The target is a GIY-YIG nuclease family protein from Bacteroidales. Its binding site spans one face of a helix, a neighbouring strand rich in aromatic residues, and the loop leading into that strand. The binder is a 125-residue nanobody. Every structure and outcome described here is computed rather than measured.

Target sequence: MRKTAREIIFDVESHLACSKKKHYSDFYIGITNDVDRRLFGEHNVDKNHAWWIYRTAVDKATAQVVEEHFLSKGMKGETGGGTDDTIYVYCYEVTNTTKE

Starting nanobody: EVQLVESGGGVVQPGGSLRLSCAASGFTLSRSLTYWYRQAAGIERELIASIAFNGKTLYVDSVKGRFTISRDNSENTMYLQMNSLRAEDTGLYYCAKPKNSNPYENADDDEYAYWGQGTLVTVSS

Computed backbone of the complex, before any changes:
Amino acid sequence: MRKTAREIIFDVESHLACSKKKHYSDFYIGITNDVDRRLFGEHNVDKNHAWWIYRTAVDKATAQVVEEHFLSKGMKGETGGGTDDTIYVYCYEVTNTTKE
Amino acid sequence: EVQLVESGGGVVQPGGSLRLSCAASGFTLSRSLTYWYRQAAGIERELIASIAFNGKTLYVDSVKGRFTISRDNSENTMYLQMNSLRAEDTGLYYCAKPKNSNPYENADDDEYAYWGQGTLVTVSS
């Protein structure tokens, strides 16, 4: 189900506590219209063995609010781009095998 | 087999207290992220609180300061202590666990979580 920025921020913060990493800069935040392509493909995040989370936002603006929130906290990531269907917010733990 | 069983619901006056239990089997609570959700009639389930395997807790603003998660790892049971109950706290309360079982407890959309049957809390004057 599509979620508000508050709900997604809560879910991501809850999930961060499951990582052994301590700092926001150990994580990457982004938005996409295609999780399989972007998160598991282009970023090379191992779906079965890596730390990650994604959530579906109510719209692109909501996804952008969440992205900006975590960027301001110190997560890695880039801004801009995308189309109106860029409603998936994702976060992953940066490792020696991931590609930012 | 993963199972979650909620109990402890009941009828209580405004301002009162209840303690809910979530008995877990098929997984170890101290190695998993777990949630409390609630659902009022005619409304979608609302995430209200979480506890991570390291003991860190988070709460939504509407329950913060009134509700407290705890767990007893020897009994593999999570609790929700609810104080200063209000009429708007009335609903069916669920505990839940992300379906992902890898060592990092990854989660996709929470619609793929394991759920209990729920326990009813009624706050009425």
């Amino acid at each position: 189900m599509r979620k508000t920025a508050r709900e997604i921020i809560f879910d991501v913060e809850s999930h961060l506590a499951c990582s052994k990493k301590k700092h926001y800069s150990d994580f990457y935040i982004g938005i996409t219209n295609d999780v399989d392509r972007r998160l598991f493909g282009e970023h090379n995040v191992d779906k079965n063995h890596a730390w990650w989370i994604y959530r579906t936002a109510v719209d692109k603006a909501t996804a952008q609010v969440v992205e900006e929130h975590f960027l301001s906290k110190g997560m890695k990531g880039e801004t801009g781009g995308g189309t109106d269907d860029t409603i998936y917010v994702y976060c992953y733990e940066v490792t020696n095998t991931t590609k930012e | 087999e993963v199972q979650l069983v909620e109990s402890g619901g009941g009828v209580v006056q405004p301002g009162g207290s209840l303690r809910l239990s979530c008995a877990a089997s098929g997984f170890t609570l101290s190695r998993s992220l777990t949630y409390w959700y609630r659902q009022a009639a005619g409304i979608e389930r609302e995430l209200i609180a979480s506890i991570a395997f390291n003991g860190k807790t988070l709460y939504v603003d509407s329950v913060k300061g009134r509700f407290t998660i705890s767990r007893d790892n020897s009994e593999n049971t999570m609790y929700l202590q609810m104080n200063s109950l209000r009429a708007e706290d009335t609903g069916l309360y669920y505990c839940a666990k992300p379906k992902n079982s890898n060592p990092y407890e990854n989660a996709d959309d929470d619609e793929y979580a394991y759920w209990g049957q729920g326990t009813l809390v009624t706050v009425s004057s």

Numbering is sequential along each chain, with no antibody scheme applied. At the start, binder Leu47, Leu58 and Val60 gather around Phe10 of the target helix. Binder Ser50 hydrogen-bonds to target Ser14, while Leu33 in CDR1 and Phe53 in CDR2 cover target Cys18. In CDR3, Tyr104 rests on target Trp51, and Asp108 on target Trp52 and Tyr54.

## Design 1: A107M

By the model's reckoning, the A107M variant is about as good a binder as the starting design, which remains the baseline, the best design so far. In CDR3, Ala107 only grazes target Arg55. Methionine hydrogen-bonds to it through the backbone, without evident benefit.

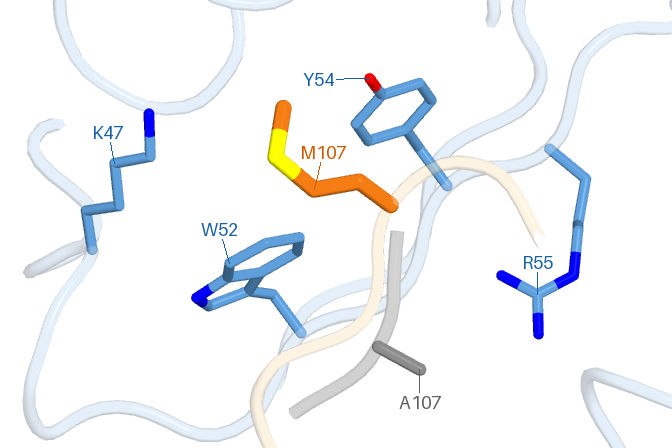
A107M near target Trp52, Tyr54 and Arg55, with the old side chain gray, the new one orange and target residues blue. In every panel, a dashed line is a polar contact in that particular model; some don't hold up in repeat predictions, and the text doesn't count them.

## Design 2: S50N, Y59V, Y104F

The predicted effect of S50N, Y59V and Y104F on binding, judged against the baseline, is a reduction. Originally, binder Ser50 bonds to target Ser14, Tyr59 brushes target Phe10, and Tyr104 lies on target Trp51. The variant cannot be placed reliably, so the loss is not traceable to any one change.

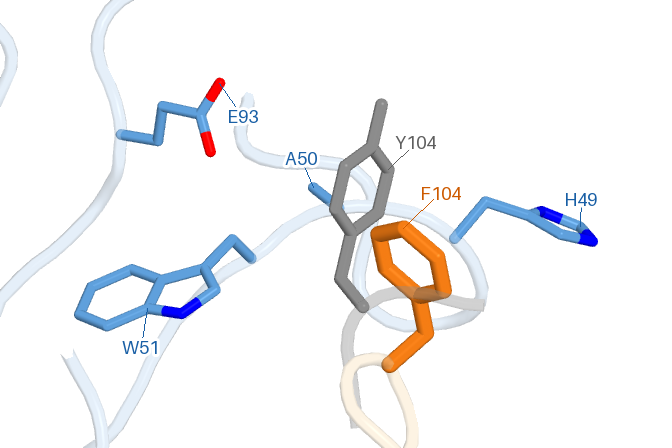
Y104F beside target His49, Ala50, Trp51 and Glu93.

## Design 3: N106Q

For the N106Q variant, the computed affinity holds roughly steady. Asn106 in CDR3 has only faint contact with target His15, Trp51 and Trp52. The longer glutamine lies against target Trp52 and bonds to the backbone of target Lys47, but these additions bring no clear gain and the change is not kept.

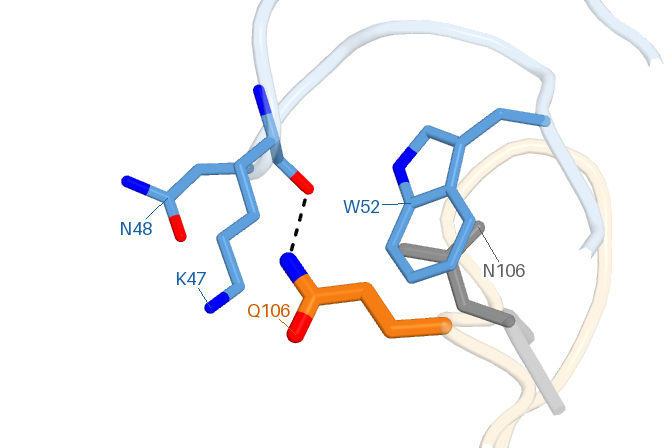
N106Q near target Lys47, Asn48 and Trp52, with the old binder overlaid on the new pose.

## Design 4: Y104R, E105V, A107S

The binder with Y104R, E105V and A107S is expected to bind more avidly than the baseline, and all three CDR3 changes carry forward. Arg104 touches target Trp51 more lightly than tyrosine does. Val105 skims target Ala50 and Trp52, where glutamate skims target His15. The Ser107 backbone gains a hydrogen bond to target Arg55, and binder Tyr35 gains one to target Asp11. Making this acidic loop less negative may help, although the contributions cannot be separated here.

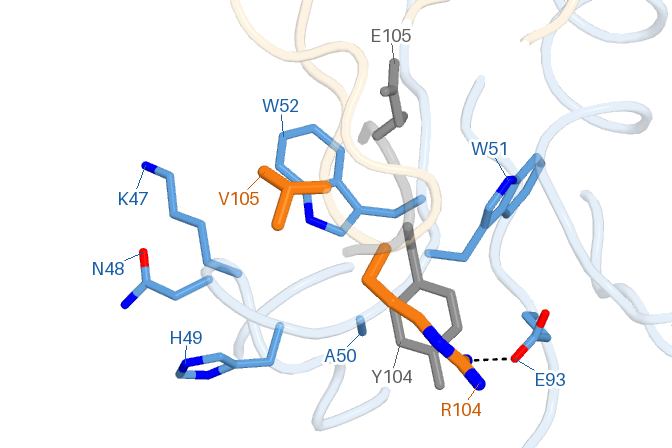
Y104R and E105V beside target Lys47 through Trp52 and Glu93.

## Design 5: S50V, Y59W, S107N

The variant with S50V, Y59W and S107N is predicted to engage the target far less strongly than the baseline does. No dependable pose emerges. Valine lacks the hydroxyl that binder Ser50 offers target Ser14, a plausible cost. The bulkier residue at binder position 59, near target Phe10, or the replacement of Ser107 beside target Arg55 could also be responsible.

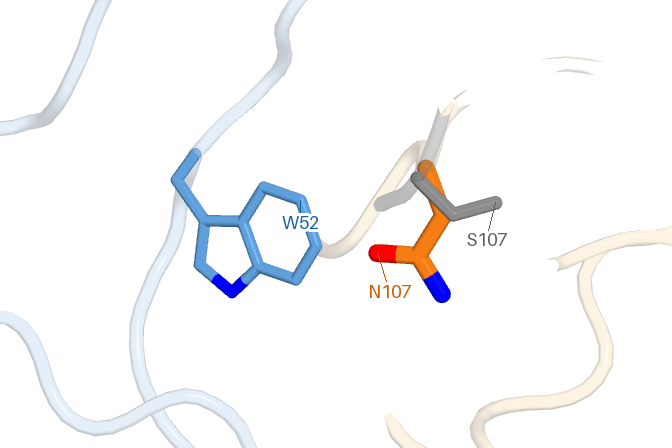
S107N with target Trp52.

## Design 6: V105T

When introduced into this binder, V105T has little effect on modelled binding. Threonine resembles valine in shape but carries a hydroxyl. Light contact with target Ala50 and Trp52 gives way to a main-chain hydrogen bond with that tryptophan, and binder Asp109 settles against target Arg55. The baseline keeps valine.

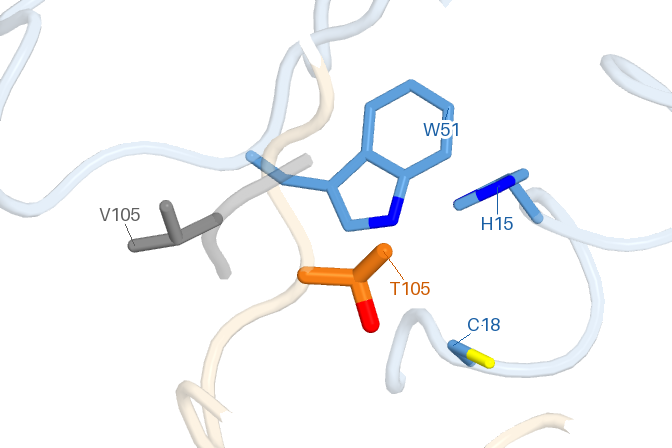
V105T near target His15, Cys18 and Trp51, with the old binder overlaid on the new pose.

## Design 7: N106I

By the model's reckoning, the N106I variant is a weaker binder than the baseline, in which Asn106 now lies against target Trp52. A branched, nonpolar side chain may suit this part of CDR3 poorly, but the variant's placement is too uncertain to show why.

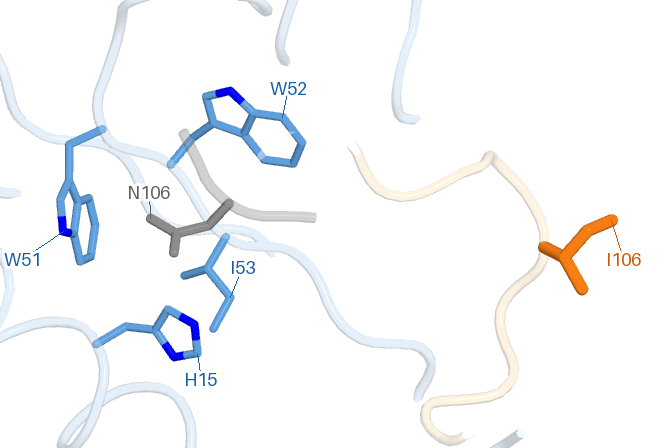
N106I laid onto the earlier pose, near target His15, Trp51, Trp52 and Ile53.

## Design 8: F53P

The predicted effect of F53P on binding is an improvement, and the change joins the baseline. Phe53 in CDR2 presses on target Cys18, whereas proline hardly reaches it, so the contacts do not explain the gain. Proline restricts the backbone and may hold the loop in a favorable shape.

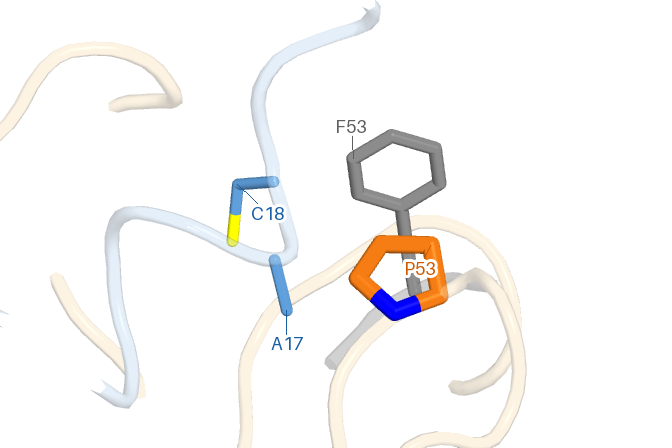
F53P beside target Ala17 and Cys18.

## Design 9: N106Q

For N106Q on the present baseline, the computed affinity improves, and the change is kept. Binder Asn106 has no persistent contact here. Gln106 pairs its backbone with those of target Trp52 and Tyr54, much as adjacent strands do in a sheet. It also lies against target His15, Ile53 and Arg55, hydrogen-bonding to the histidine and arginine.

Binder Arg104 gains packing on target Trp51 and backbone bonds to target His15 and Trp52, while binder Leu33 loses its packing on target His15 and Tyr35 its bond to target Asp11. The same change is neutral in design 3, which suggests that the intervening changes let CDR3 lie along the strand.

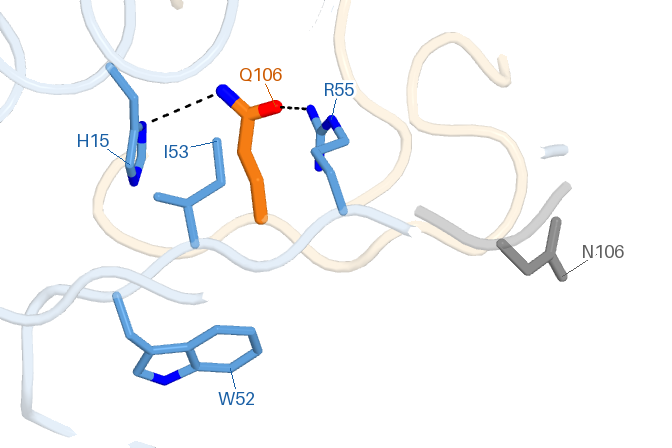
N106Q near target His15, Trp52, Ile53 and Arg55, with the old binder overlaid on the new pose.

## Design 10: Q106G

The binder with Q106G is expected to bind about as avidly as the baseline. Glycine gives up the side-chain contacts but preserves the backbone pairing with target Trp52 and Tyr54. Binder Leu33 and Pro103 gain packing on target His15 and Cys18, respectively, and may compensate. The pairing seems to matter more than the glutamine side chain, though the baseline retains Gln106.

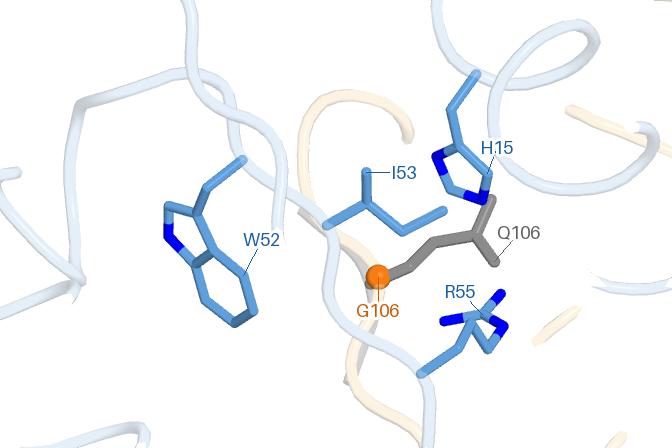
Q106G with target His15, Trp52, Ile53 and Arg55.

## Design 11: Y35V

The Y35V variant is predicted to engage the target about as strongly as the baseline does, and is not adopted. Tyr35 in CDR1 lightly touches target Asp11 and Ser14, while valine makes no lasting contact. The pose shifts: binder Arg104 loses its backbone bonds, and Val105 moves from target Trp52 to target His15 and Trp51. These exchanges appear to balance.

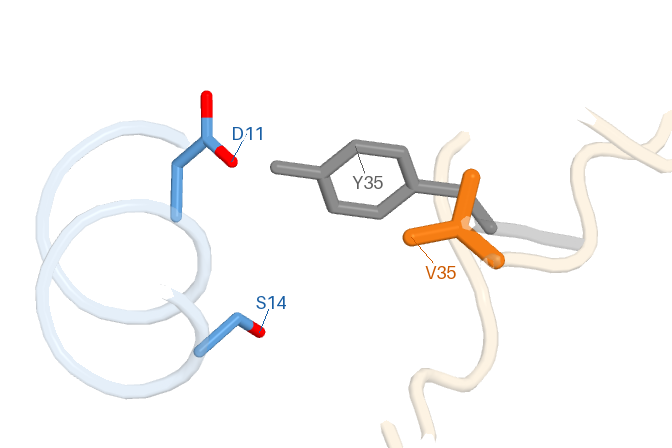
Y35V near target Asp11 and Ser14.

## Design 12: E111D

When introduced into this binder, E111D leaves modelled binding essentially unchanged. Either acid at this CDR3 position forms a salt bridge with target Lys3, rests on target Arg55 and sits near the like charge of target Asp11. The shorter aspartate adds a salt bridge to that arginine without clear benefit, and Glu111 stays.

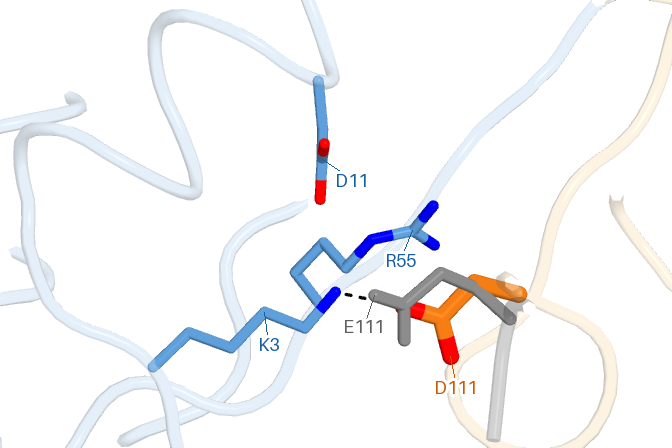
E111D among target Lys3, Asp11 and Arg55.

## Design 13: R104L, Q106H, S107E

By the model's reckoning, the variant with R104L, Q106H and S107E is a weaker binder than the baseline. Leu104 lacks arginine's salt bridge to target Glu93, His106 loses the strand pairing, and Glu107 only grazes target Tyr54 and Arg55. Binder Asp108 also loses its bond to the backbone of target Thr56. CDR3 seems to loosen along its length, with no single change identifiable as the cause.

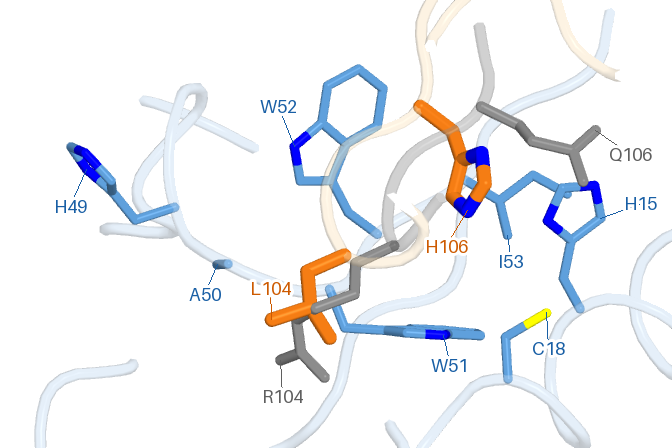
R104L and Q106H near target His15, Cys18 and His49 through Ile53.

## Design 14: P103S, V105Y, S107I

Judged against the baseline, the predicted effect of P103S, V105Y and S107I is a reduction in binding. In CDR3, Ser103 sits more firmly on target Cys18, Tyr105 trades target Trp52 for Asn48, and Ile107 loses serine's packing on target Trp52 and Tyr54. Binder Arg104 also gives up its packing on target Trp51 and its salt bridge. The new contacts apparently cannot replace those along the aromatic strand.

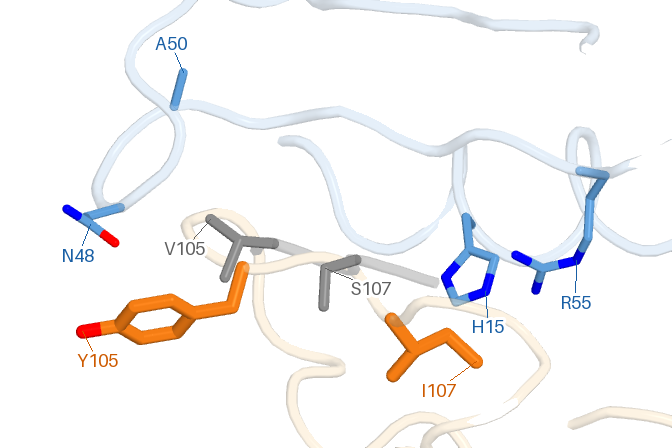
S107I and V105Y near target His15, Asn48, Ala50 and Arg55, with the old binder overlaid on the new pose.

## Design 15: L33Y, Y35P, L58G

For the variant with L33Y, Y35P and L58G, the computed affinity declines sharply. Glycine removes the CDR2 side chain that covers target Phe10, Glu13 and Ser14. In CDR1, Tyr33 makes only glancing contacts where leucine fits against target Ser14 and Cys18, and Pro35 has no stable partner. Lost nonpolar packing on the helix is a likely cause, though proline could also disturb the nanobody's fold.

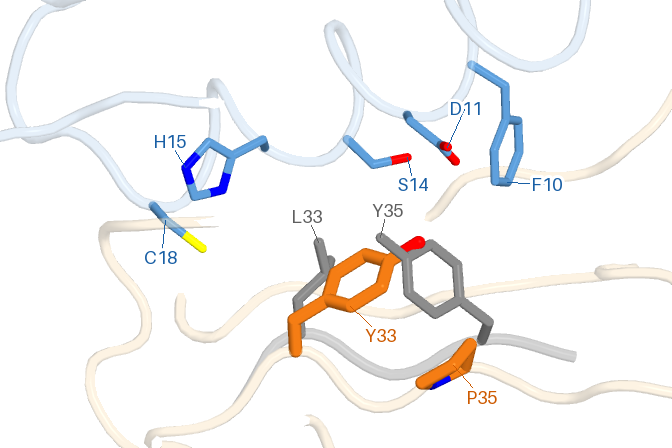
L33Y and Y35P with target Phe10, Asp11, Ser14, His15 and Cys18.

## Design 16: L58I, S107T, Y112F

The binder with L58I, S107T and Y112F is expected to bind far less avidly than the baseline. Binder Ile58 keeps leucine's partners on the helix, but Thr107 only skims target Trp52, Tyr54 and Arg55, and Phe112 lacks the hydroxyl that bonds to target Asp11. Binder Arg104 and Gln106 also lose hydrogen bonds. Conservative changes can thus be costly together, perhaps here through branching at 107 or the missing hydroxyl at 112.

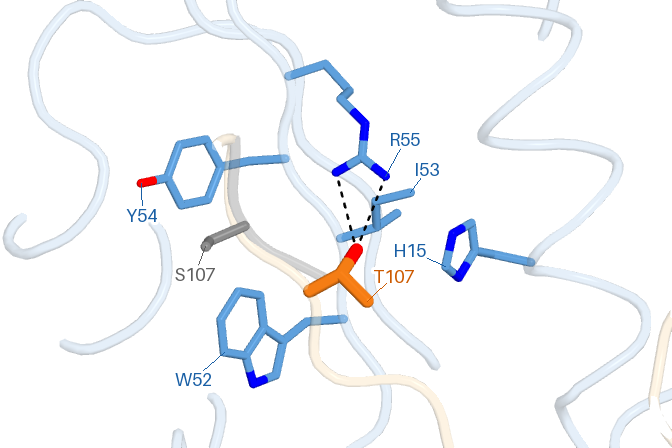
S107T beside target His15 and Trp52 through Arg55.

## Design 17: D108L

The D108L variant is predicted to engage the target much less strongly than the baseline does. Binder Asp108 lies against target Tyr54, Arg55 and Thr56 and hydrogen-bonds to both the backbone and side chain of that threonine. Leucine has a similar shape but cannot make these bonds, and finds no lasting contact. Binder Arg104 also loses its backbone bonds and its packing on target Trp51, suggesting that the aspartate anchors the wider loop.

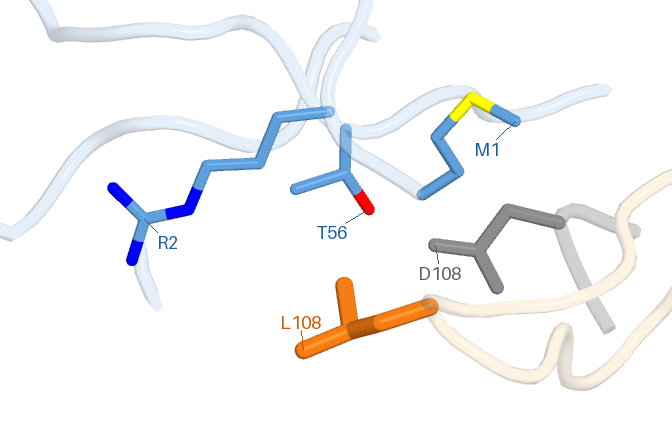
D108L near target Met1, Arg2 and Thr56, with the old binder overlaid on the new pose.

## Design 18: P103Q

When introduced into this binder, P103Q impairs modelled binding. Both residues touch the target only lightly, proline at target His15 and Cys18, glutamine at target Cys18 and Trp51 through Ile53. Yet the pose shifts, and neighbouring binder Arg104 loses its backbone bonds and its packing on target Trp51. Proline probably contributes by shaping CDR3.

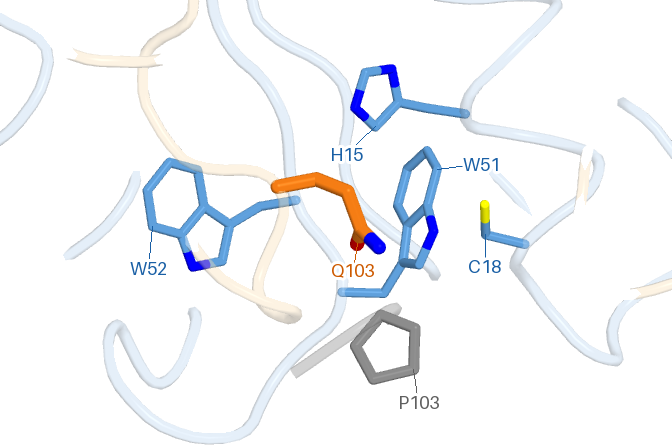
P103Q near target His15, Cys18, Trp51 and Trp52, with the old binder overlaid on the new pose.

## Design 19: R104Y

By the model's reckoning, the R104Y variant is a weaker binder than the baseline. The restored tyrosine rests on target His49 and Ala50, giving up arginine's salt bridge to target Glu93, its packing on target Trp51 and its backbone bonds. Binder Gln106 also loses its pairing with target Trp52. Arginine's long, positively charged side chain may help hold the loop in register with the strand.

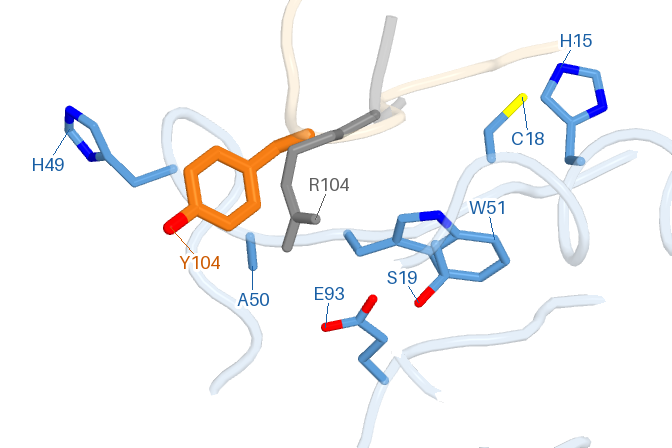
R104Y with target residues including His49, Ala50, Trp51 and Glu93.

## The final design and what the target wants

The best design overall is design 9, carrying F53P, Y104R, E105V, N106Q and A107S. It is predicted to bind far better than the start, with moderate confidence in the modelled interface.

Final nanobody: EVQLVESGGGVVQPGGSLRLSCAASGFTLSRSLTYWYRQAAGIERELIASIAPNGKTLYVDSVKGRFTISRDNSENTMYLQMNSLRAEDTGLYYCAKPKNSNPRVQSDDDEYAYWGQGTLVTVSS

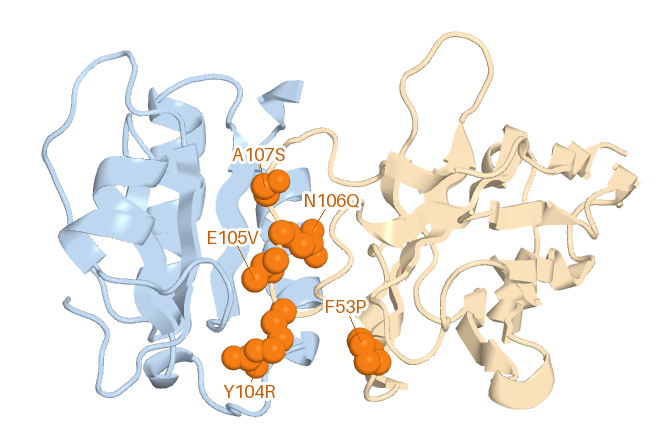
The whole final complex, with the target pale blue, the binder pale orange and side chains that differ from the start as orange spheres.

Against the target helix, the predictions favor nonpolar cover from binder Leu33, Leu47, Leu58 and Val60, with hydroxyls at binder positions 50 and 112 for target Ser14 and Asp11. Support for these comes only from contacts and combined changes. Proline is favored over phenylalanine at binder position 53 and over glutamine at 103, despite little direct contact.

Along the target strand, they favor a CDR3 that pairs backbone to backbone with target Trp52 and Tyr54, with glutamine or glycine at binder position 106 and a small serine at 107. Binder Arg104 holds one end at target Trp51 and Glu93, and Asp108 holds the other at target Thr56. Either acid serves at binder position 111, opposite target Lys3, while binder positions 35 and 105 tolerate valine and threonine, respectively.

The predictions disfavor leucine at binder position 108, tyrosine at 104, isoleucine at 106, and combinations that strip packing from the helix or loosen CDR3. An extra contact alone often brings nothing, and the favored side chains are those that keep the helix covered and the loop seated along the strand.